Design review of a nanobody against 3-oxoadipate enol-lactonase 2

The target is 3-oxoadipate enol-lactonase 2 from Bacillaceae. The site lies toward the C-terminal end of the sequence shown and spans beta strands, neighbouring helices and loops.

Target sequence: MYYKTLTSPNSTEWVVFFHGFGGNSSIFYKQLKAFRSEYNLLLLDLPGHGKSPYPKGVDLFEYSAEKTMEILKQLNIKTAHFVGVSLGTIIMQEIALRKPTIIKSMVLGGATPKLKKWGEFLCRLSVFYPLRKTLPHMVPYRIFARVLLPKKNHSDSRKAFIKEAYKLSKETYLSWVLAGLNGYTTYDRLKETKNKIPKLYISGSEDHMFLQNTEVYANQEENAAMEIIPKCGHVCNIEESDRFNTLSISFMKKIDKISITA

Starting nanobody sequence: EVQLQASGGGLVQPGGSLRLSCAASGIKLSKATVSWYRQAPGKQREVVATIYTFGLPEYQDSVEGRFTISRDMAKNTVYLQMNSLKPEDTAVYFCNALSSFSGGKEYWGQGTQVTVSS

Co-folded model of the target and the binder:
């Protein structure tokens, strides 16, 4: 699994970034300056995205979680803050189920615990056998991007989301859509296997597909807080980057202070 | 029905102190981002202090060190302690709650007048 690091002279603390479906590590371009001034950054390309090869015959959630933990071990990173968006937030929670002690805190931007039923239907239609054989994967992906990000103020994030997704293979598209449809099982397992990781959910008020379910899951967790950015869609780290950065860094700095005094 | 009751305004001399209160019913303020706004005559409404759902305060530069936002979860109330008041702090103060429970619905309290003059 491909990764890159951006080190900071000002800190020994690490932040690991997890991109969403169709993205890669470059979607965090609006985070780099603010976060690098406070933290060392580890940026990942999930399997089949960016420079990471697609692994055949694996559980993508398990594989992604295990490869991330291997990279942290190789870099001698014992603990880190995790910052993820969209599908990347599910990968972070899969790591929390396996090895919660390596996670200092989580920031979950535009979390995707469960699709609304109509969104689930559209995703299942996009992978329906005759369509997936005859259509380029970017046809259903563009439709999905407009459904997720329909408003004029979402336009820049929608364009960025589409631009990076052109780099996906059809195989990567299909496998991750199917994996993402089962993202709710990760959250259901978290109810049974509780952890004490401090979590901040950051969602746009216009995240029509995911906001309501995210509110339900976030408000059921004792160690979770949730912040809503008004007039902001699903890709809040791009659409409202200054607000996302301020909230994320402020939360992580609060956790850093608690960790020093423990 | 969500209601925000702002109180504690008044007339005070420069260098004095006031404590504003924002009491809520119909929502838990621990599940909301709560902000104090102010609006001086002829000016736009501006944020002066915020307390996030994770408990961290944030302040406008001009009031940092002088104002303190805090919350009492048992009373479901957010406070703004205003110290070292200046004539430029004269405004109508409003509390605002952005709920994390109701899709980010925004609620406003009625204003309370703060006047700083000799």
């Amino acid at each position: 699994m491909y990764y890159k690091t951006l080190t900071s002279p000002n800190s020994t603390e690490w932040v690991v970034f997890f991109h969403g479906f169709g993205g890669n590590s470059s979607i965090f371009y609006k985070q780099l300056k603010a976060f690098r001034s406070e933290y060392n950054l580890l940026l990942l390309d999930l399997p089949g995205h960016g420079k990471s090869p697609y692994p055949k015959g694996v559980d993508l959630f398990e594989y992604s979680a295990e490869k991330t933990m291997e990279i942290l071990k190789q870099l001698n990173i014992k603990t880190a803050h995790f910052v993820g968006v969209s599908l990347g937030t599910i990968i972070m929670q899969e790591i929390a189920l396996r090895k919660p002690t390596i996670i200092k805190s989580m920031v979950l931007g535009g979390a995707t615990p469960k699709l609304k039923k109509w969104g689930e239907f559209l995703c299942r239609l996009s992978v329906f056998y005759p369509l997936r054989k005859t259509l380029p994967h970017m046809v259903p992906y563009r439709i999905f991007a407009r459904v997720l990000l329909p408003k004029k103020n979402h336009s820049d994030s929608r364009k960025a989301f589409i631009k990076e997704a052109y780099k996906l293979s059809k195989e990567t598209y299909l496998s991750w859509v199917l994996a993402g449809l089962n993202g709710y099982t990760t959250y259901d397992r978290l109810k049974e296997t509780k952890n004490k990781i401090p979590k901040l959910y950051i969602s746009g008020s216009e995240d029509h597909m995911f906001l309501q379910n995210t509110e339900v899951y976030a408000n059921q967790e004792e160690n979770a807080a949730m912040e809503i950015i008004p007039k902001c869609g699903h890709v809040c780290n791009i659409e409202e980057s200054d607000r996302f950065n301020t909230l994320s860094i402020s939360f992580m700095k609060k956790i850093d202070k608690i960790s020093i005094t423990a | 029905e969500v209601q925000l009751q702002a109180s504690g305004g008044g007339l005070v001399q420069p260098g004095g102190s006031l404590r504003l209160s924002c009491a809520a019913s119909g929502i838990k303020l621990s599940k909301a981002t709560v902000s104090w706004y102010r609006q001086a005559p002829g000016k736009q409404r501006e944020v002066v202090a915020t307390i996030y759902t994770f408990g961290l305060p944030e302040y406008q530069d001009s009031v940092e060190g002088r104002f303190t936002i805090s919350r009492d979860m048992a009373k479901n109330t957010v406070y703004l302690q205003m110290n070292s008041l200046k004539p430029e702090d004269t405004a109508v103060y409003f509390c605002n709650a952005l709920s994390s429970f109701s899709g980010g619905k925004e609620y406003w309290g009625q204003g309370t007048q703060v006047t700083v003059s000799s």

All structures and binding changes here are computed predictions, not measurements. Numbering runs sequentially along each chain, without an antibody scheme; cited residues up to 118 are the binder's, and higher ones are the target's. Each trial mutates the incumbent, the best design so far.

Trial 1. The mutations are threonine 53 to tyrosine in CDR2 and glycine 104 to alanine in CDR3. Thr53 hydrogen-bonds to the target's Glu227 and the Met226 backbone, while Gly104 grazes Glu215 and Ile228. In the prediction, the pair seems to hurt binding, and the incumbent stays. No reliable pose emerges. Tyrosine may be too bulky to sit against the target strand, but the alanine could also contribute.

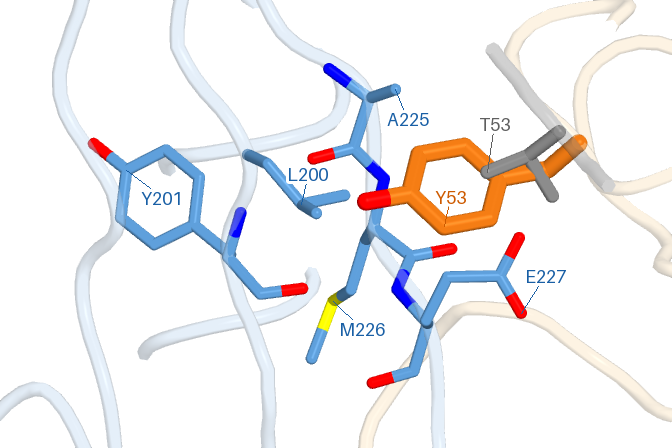
Threonine 53 to tyrosine, overlaid on the earlier pose, with the old side chain gray, the new one orange and target residues including Met226 and Glu227 blue. Each close-up shows one of several predicted models, with close polar atoms joined by dashes; a bond that most other predictions lack is treated as absent in the text.

Trial 2. Glutamate 58 to aspartate shortens a CDR2 side chain that forms a salt bridge with the target's Arg243. The mutation is predicted to be roughly binding-neutral and is not kept. Asp58 only brushes Thr246, and Arg243 loses both the bridge and its hydrogen bond with the binder's Tyr52. These links probably add little, perhaps because water competes for them.

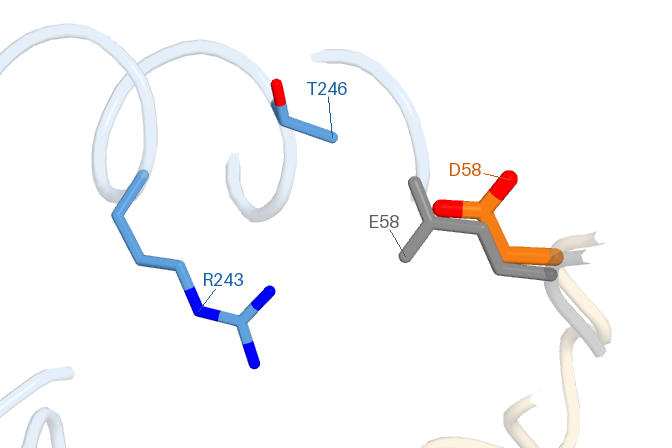
Glutamate 58 to aspartate, beside target Arg243 and Thr246.

Trial 3. Leucine 56 to methionine changes a CDR2 residue resting on the target's Ser250. As a result, predicted affinity increases, and the variant becomes the incumbent. Met56 lies against Lys254, a turn further along the helix. Its longer, flexible side chain plausibly reaches the hydrocarbon part of that lysine.

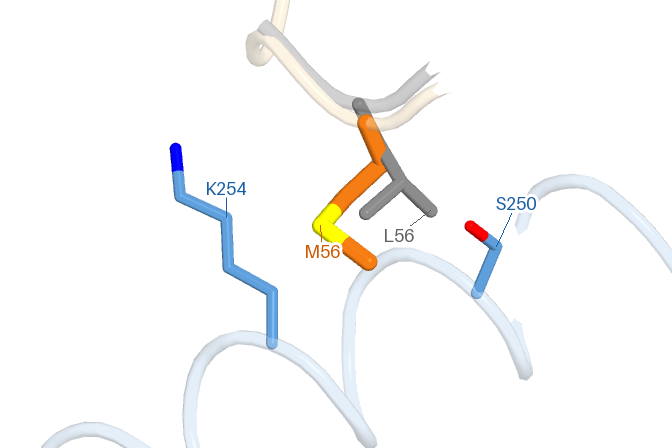
Leucine 56 to methionine, with target Ser250 and Lys254.

Trial 4. This trial combines methionine 56 to glutamine, glutamate 58 to histidine and, in CDR3, serine 102 to histidine. Met56 contacts Lys254, Glu58 pairs with Arg243, and the Ser102 backbone hydrogen-bonds to Glu215. Swapping these in is expected to leave a far weaker binder, so they are dropped. The variant cannot be placed with confidence. A more polar residue at 56 may spoil the packing, though no mutation is isolated.

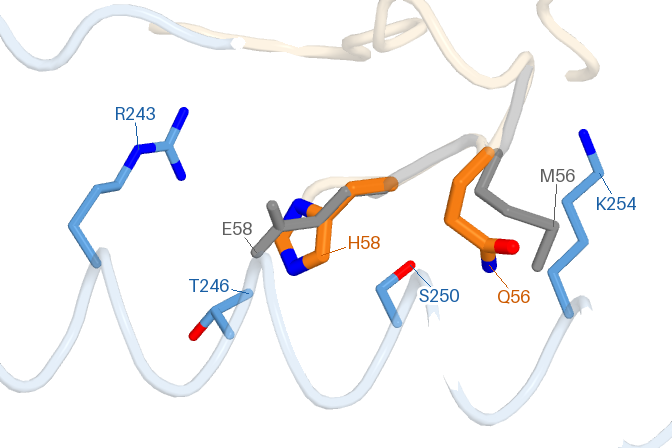
Methionine 56 to glutamine and glutamate 58 to histidine, overlaid on the earlier pose near target Arg243 and Lys254.

Trial 5. The binder is altered by serine 100 to valine, at a CDR3 position touching the target's Met226. Its modelled grip is thereby loosened, and the incumbent stands. Val100 contacts Ile228 as well as Met226, but the backbone hydrogen bond from Ser102 to Glu215 disappears. The branched side chain may shift the loop at a cost that outweighs the added packing.

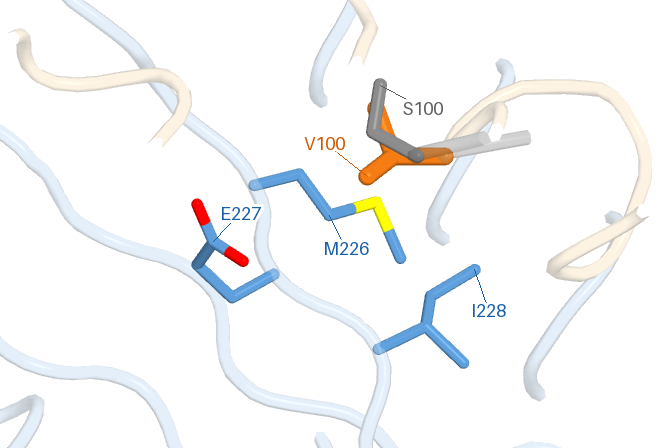
Serine 100 to valine, against target Met226, Glu227 and Ile228.

Trial 6. Phenylalanine 54 to valine replaces a CDR2 ring nestled among the target's Leu200, Glu227, Leu247, Ser250 and Phe251; the Phe54 backbone also hydrogen-bonds to Lys254. Assessed against the target, the variant shows a large loss in predicted affinity and is discarded. It has no dependable pose. Valine is probably too small to fill this largely hydrophobic pocket between strands and helix.

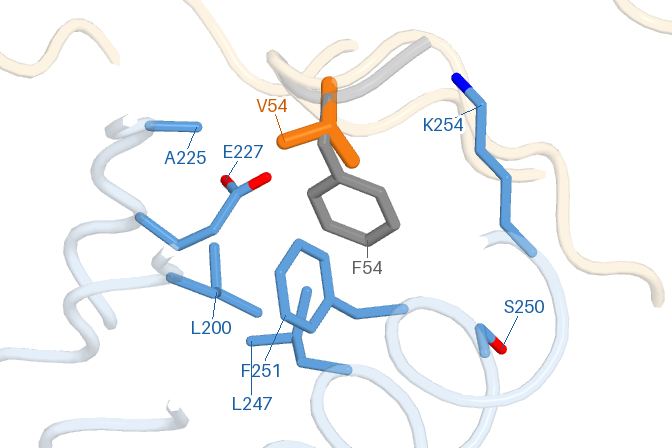
Phenylalanine 54 to valine, among target Leu200, Leu247 and Phe251.

Trial 7. Threonine 33 to asparagine in CDR1 and tyrosine 52 to phenylalanine in CDR2 accompany serine 100 to valine. Thr33 hydrogen-bonds to Glu227, and Ser100 touches Met226. Tyr52 lies against Glu227, Leu247 and Arg243, hydrogen-bonding to the arginine. The set seems to help predicted binding, and all three mutations carry forward. Asn33 keeps the Glu227 bond and adds packing there, Phe52 settles on Leu247 and Ser250, and Val100 meets Ile228. Removing the hydroxyl may let the ring fit the helix better. Since Val100 alone is unfavorable, the gain probably comes from the other mutations or from the combination.

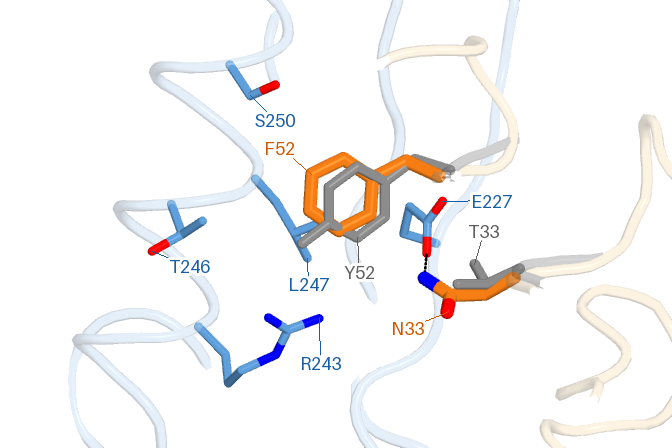
Tyrosine 52 to phenylalanine and threonine 33 to asparagine, near target Glu227, Arg243, Leu247 and Ser250.

Trial 8. Threonine 53 to asparagine is paired with valine 100 to threonine. Thr53 hydrogen-bonds to Met226 and Glu227, and Val100 leans on Ile228. The pair is a large loss for computed binding and is set aside. No convincing pose results. Asparagine is polar but may not reproduce threonine's bonding geometry, while a hydroxyl at 100 may suit Ile228 poorly; their effects cannot be separated.

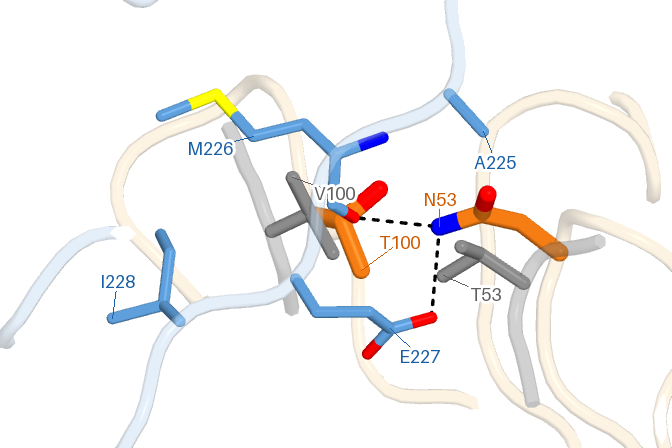
Threonine 53 to asparagine and valine 100 to threonine, along target Ala225 through Ile228.

Trial 9. CDR3 receives phenylalanine 101 to glutamine and glycine 103 to tyrosine. Phe101 rests on the target's Glu215 and Asn219, and the Gly103 backbone hydrogen-bonds to Glu215. With these mutations, predicted affinity increases, and both join the incumbent. Gln101 only skims Glu215, whereas Tyr103 spreads across helix residues Leu211, Gln212 and Glu215. Phe54 also gains contact with Leu247. The tyrosine covers surface that glycine cannot, which may explain the gain, although glutamine could also suit its polar surroundings better than phenylalanine.

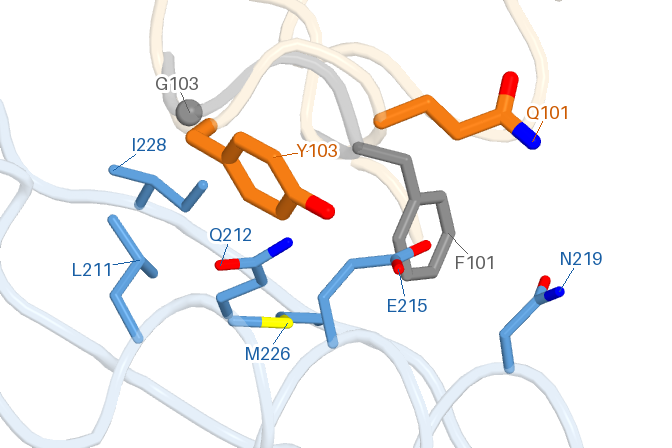
Glycine 103 to tyrosine and phenylalanine 101 to glutamine, with target Leu211, Gln212, Glu215 and Asn219.

Trial 10. Phenylalanine 54 to leucine puts a smaller aliphatic group in place of the ring contacting Leu200, Glu227, Leu247, Ser250 and Phe251. The swap is predicted to leave a much weaker binder, and Phe54 stays. Leu54 touches Leu200, Ala225 and Glu227 but loses the helix, and its backbone bond moves from Lys254 to Glu227. The binder's Asn33 trades Glu227 for the Ile228 backbone, and Lys31 loses its hydrogen bond to Asn219. This suggests that the ring positions the surrounding interface.

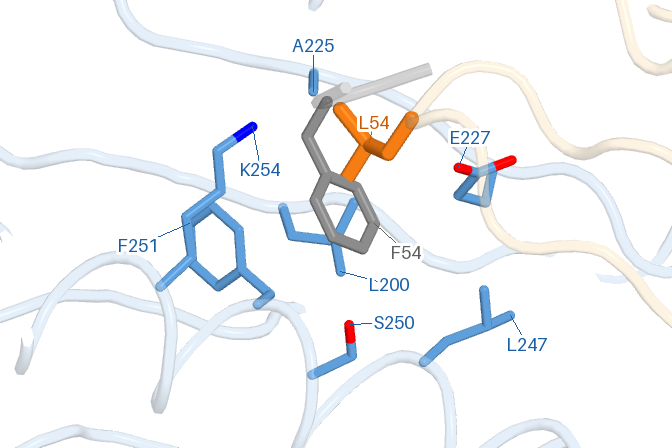
Phenylalanine 54 to leucine, with target Leu200, Ala225, Glu227 and Phe251.

Trial 11. The binder is altered by threonine 53 to leucine, removing the hydroxyl from a residue that packs against and hydrogen-bonds to Met226 and Glu227. Its modelled grip is greatly loosened, so the incumbent remains. The binding arrangement is uncertain. Leucine's side chain is larger and cannot hydrogen-bond, so a need for a small hydroxyl-bearing residue would fit this and the earlier replacements.

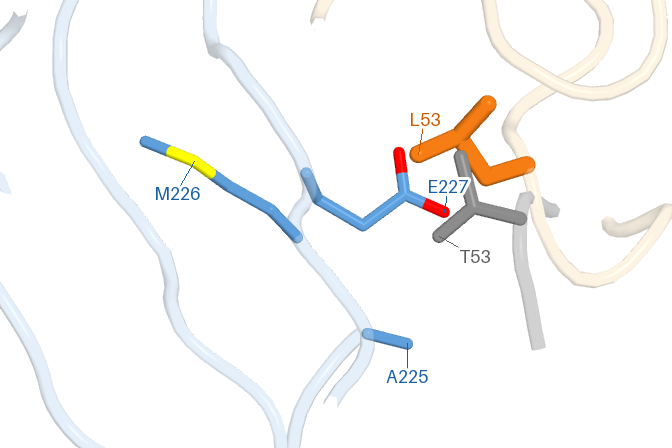
Threonine 53 to leucine, beside target Ala225, Met226 and Glu227.

Trial 12. Phenylalanine 54 to methionine places a flexible chain in the ring's pocket, lined by Leu200, Leu247 and Phe251. Modelled against the target, this variant shows a large loss in affinity and is not retained. Met54 packs against the same residues as Phe54, yet its backbone bond switches to Glu227, and Asn33 and Lys31 change as they do with leucine. The ring's rigid, flat shape apparently matters beyond hydrophobic contact alone.

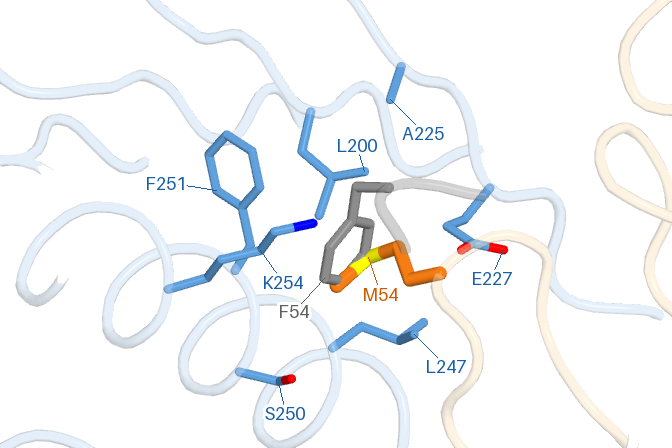
Phenylalanine 54 to methionine, among target Leu200, Glu227, Leu247 and Phe251.

Trial 13. Glycine 104 to phenylalanine adds a ring where CDR3 only grazes the target's Ile228. In the prediction it seems to hurt binding badly, and glycine stays. Phe104 reaches Ser205, Ile228 and Pro230, but the binder's Leu98 loses Ile228 and Pro230, and Lys31 loses Asn219. The ring probably displaces existing packing, and the loop may also need glycine's flexibility.

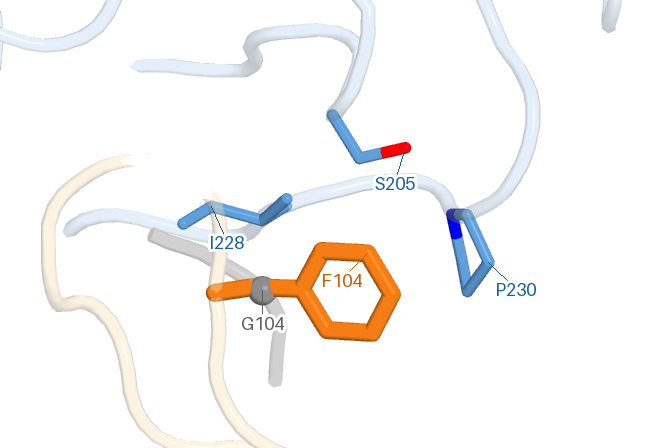
Glycine 104 to phenylalanine, near target Ser205, Ile228 and Pro230.

Trial 14. The mutations are phenylalanine 54 to tyrosine, serine 99 to glycine and glycine 104 to phenylalanine. Phe54 occupies its pocket, while both CDR3 residues lightly touch Ile228. The combination is a large loss for predicted binding and is dropped. The binder adopts a different pose: Tyr54 contacts Lys194 and Glu222, Gly99 has no consistent partner, and Phe104 lies among residues including Pro198, Ala225 and Phe251. The pocket may tolerate a hydroxyl poorly, but Phe104 is already damaging alone, so the cause is unresolved.

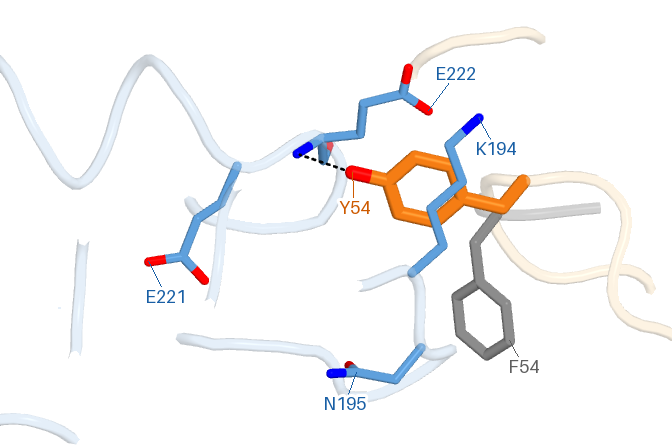
Phenylalanine 54 to tyrosine, with the old binder overlaid on the new pose near target Lys194 and Glu222.

The best design is the incumbent from trial 9, carrying Asn33, Phe52, Met56, Val100, Gln101 and Tyr103. It is predicted to bind far better than the start, with a confidently modelled interface.

Final sequence: EVQLQASGGGLVQPGGSLRLSCAASGIKLSKANVSWYRQAPGKQREVVATIFTFGMPEYQDSVEGRFTISRDMAKNTVYLQMNSLKPEDTAVYFCNALSVQSYGKEYWGQGTQVTVSS

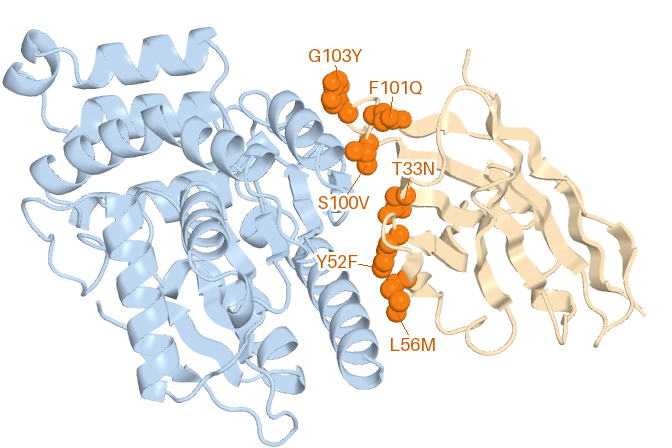
The final complex, with the target pale blue, the binder pale orange and side chains that differ from the start as orange spheres.

The predictions favor an interface built on the binder's Thr53 and Phe54: a small hydroxyl-bearing residue bonding to the target strand at Met226 and Glu227, and a plain aromatic ring among Leu200, Leu247 and Phe251. Around them, they favor methionine at 56 against Lys254. Asn33 on Glu227, Phe52 on Leu247 and Tyr103 across the Leu211 helix are supported too, though only within combinations. The salt bridge from Glu58 appears dispensable. The predictions argue against larger residues at 53, aliphatic replacements at 54, and bulk at 104, where new contacts come at the expense of Leu98's packing on Ile228 and Pro230.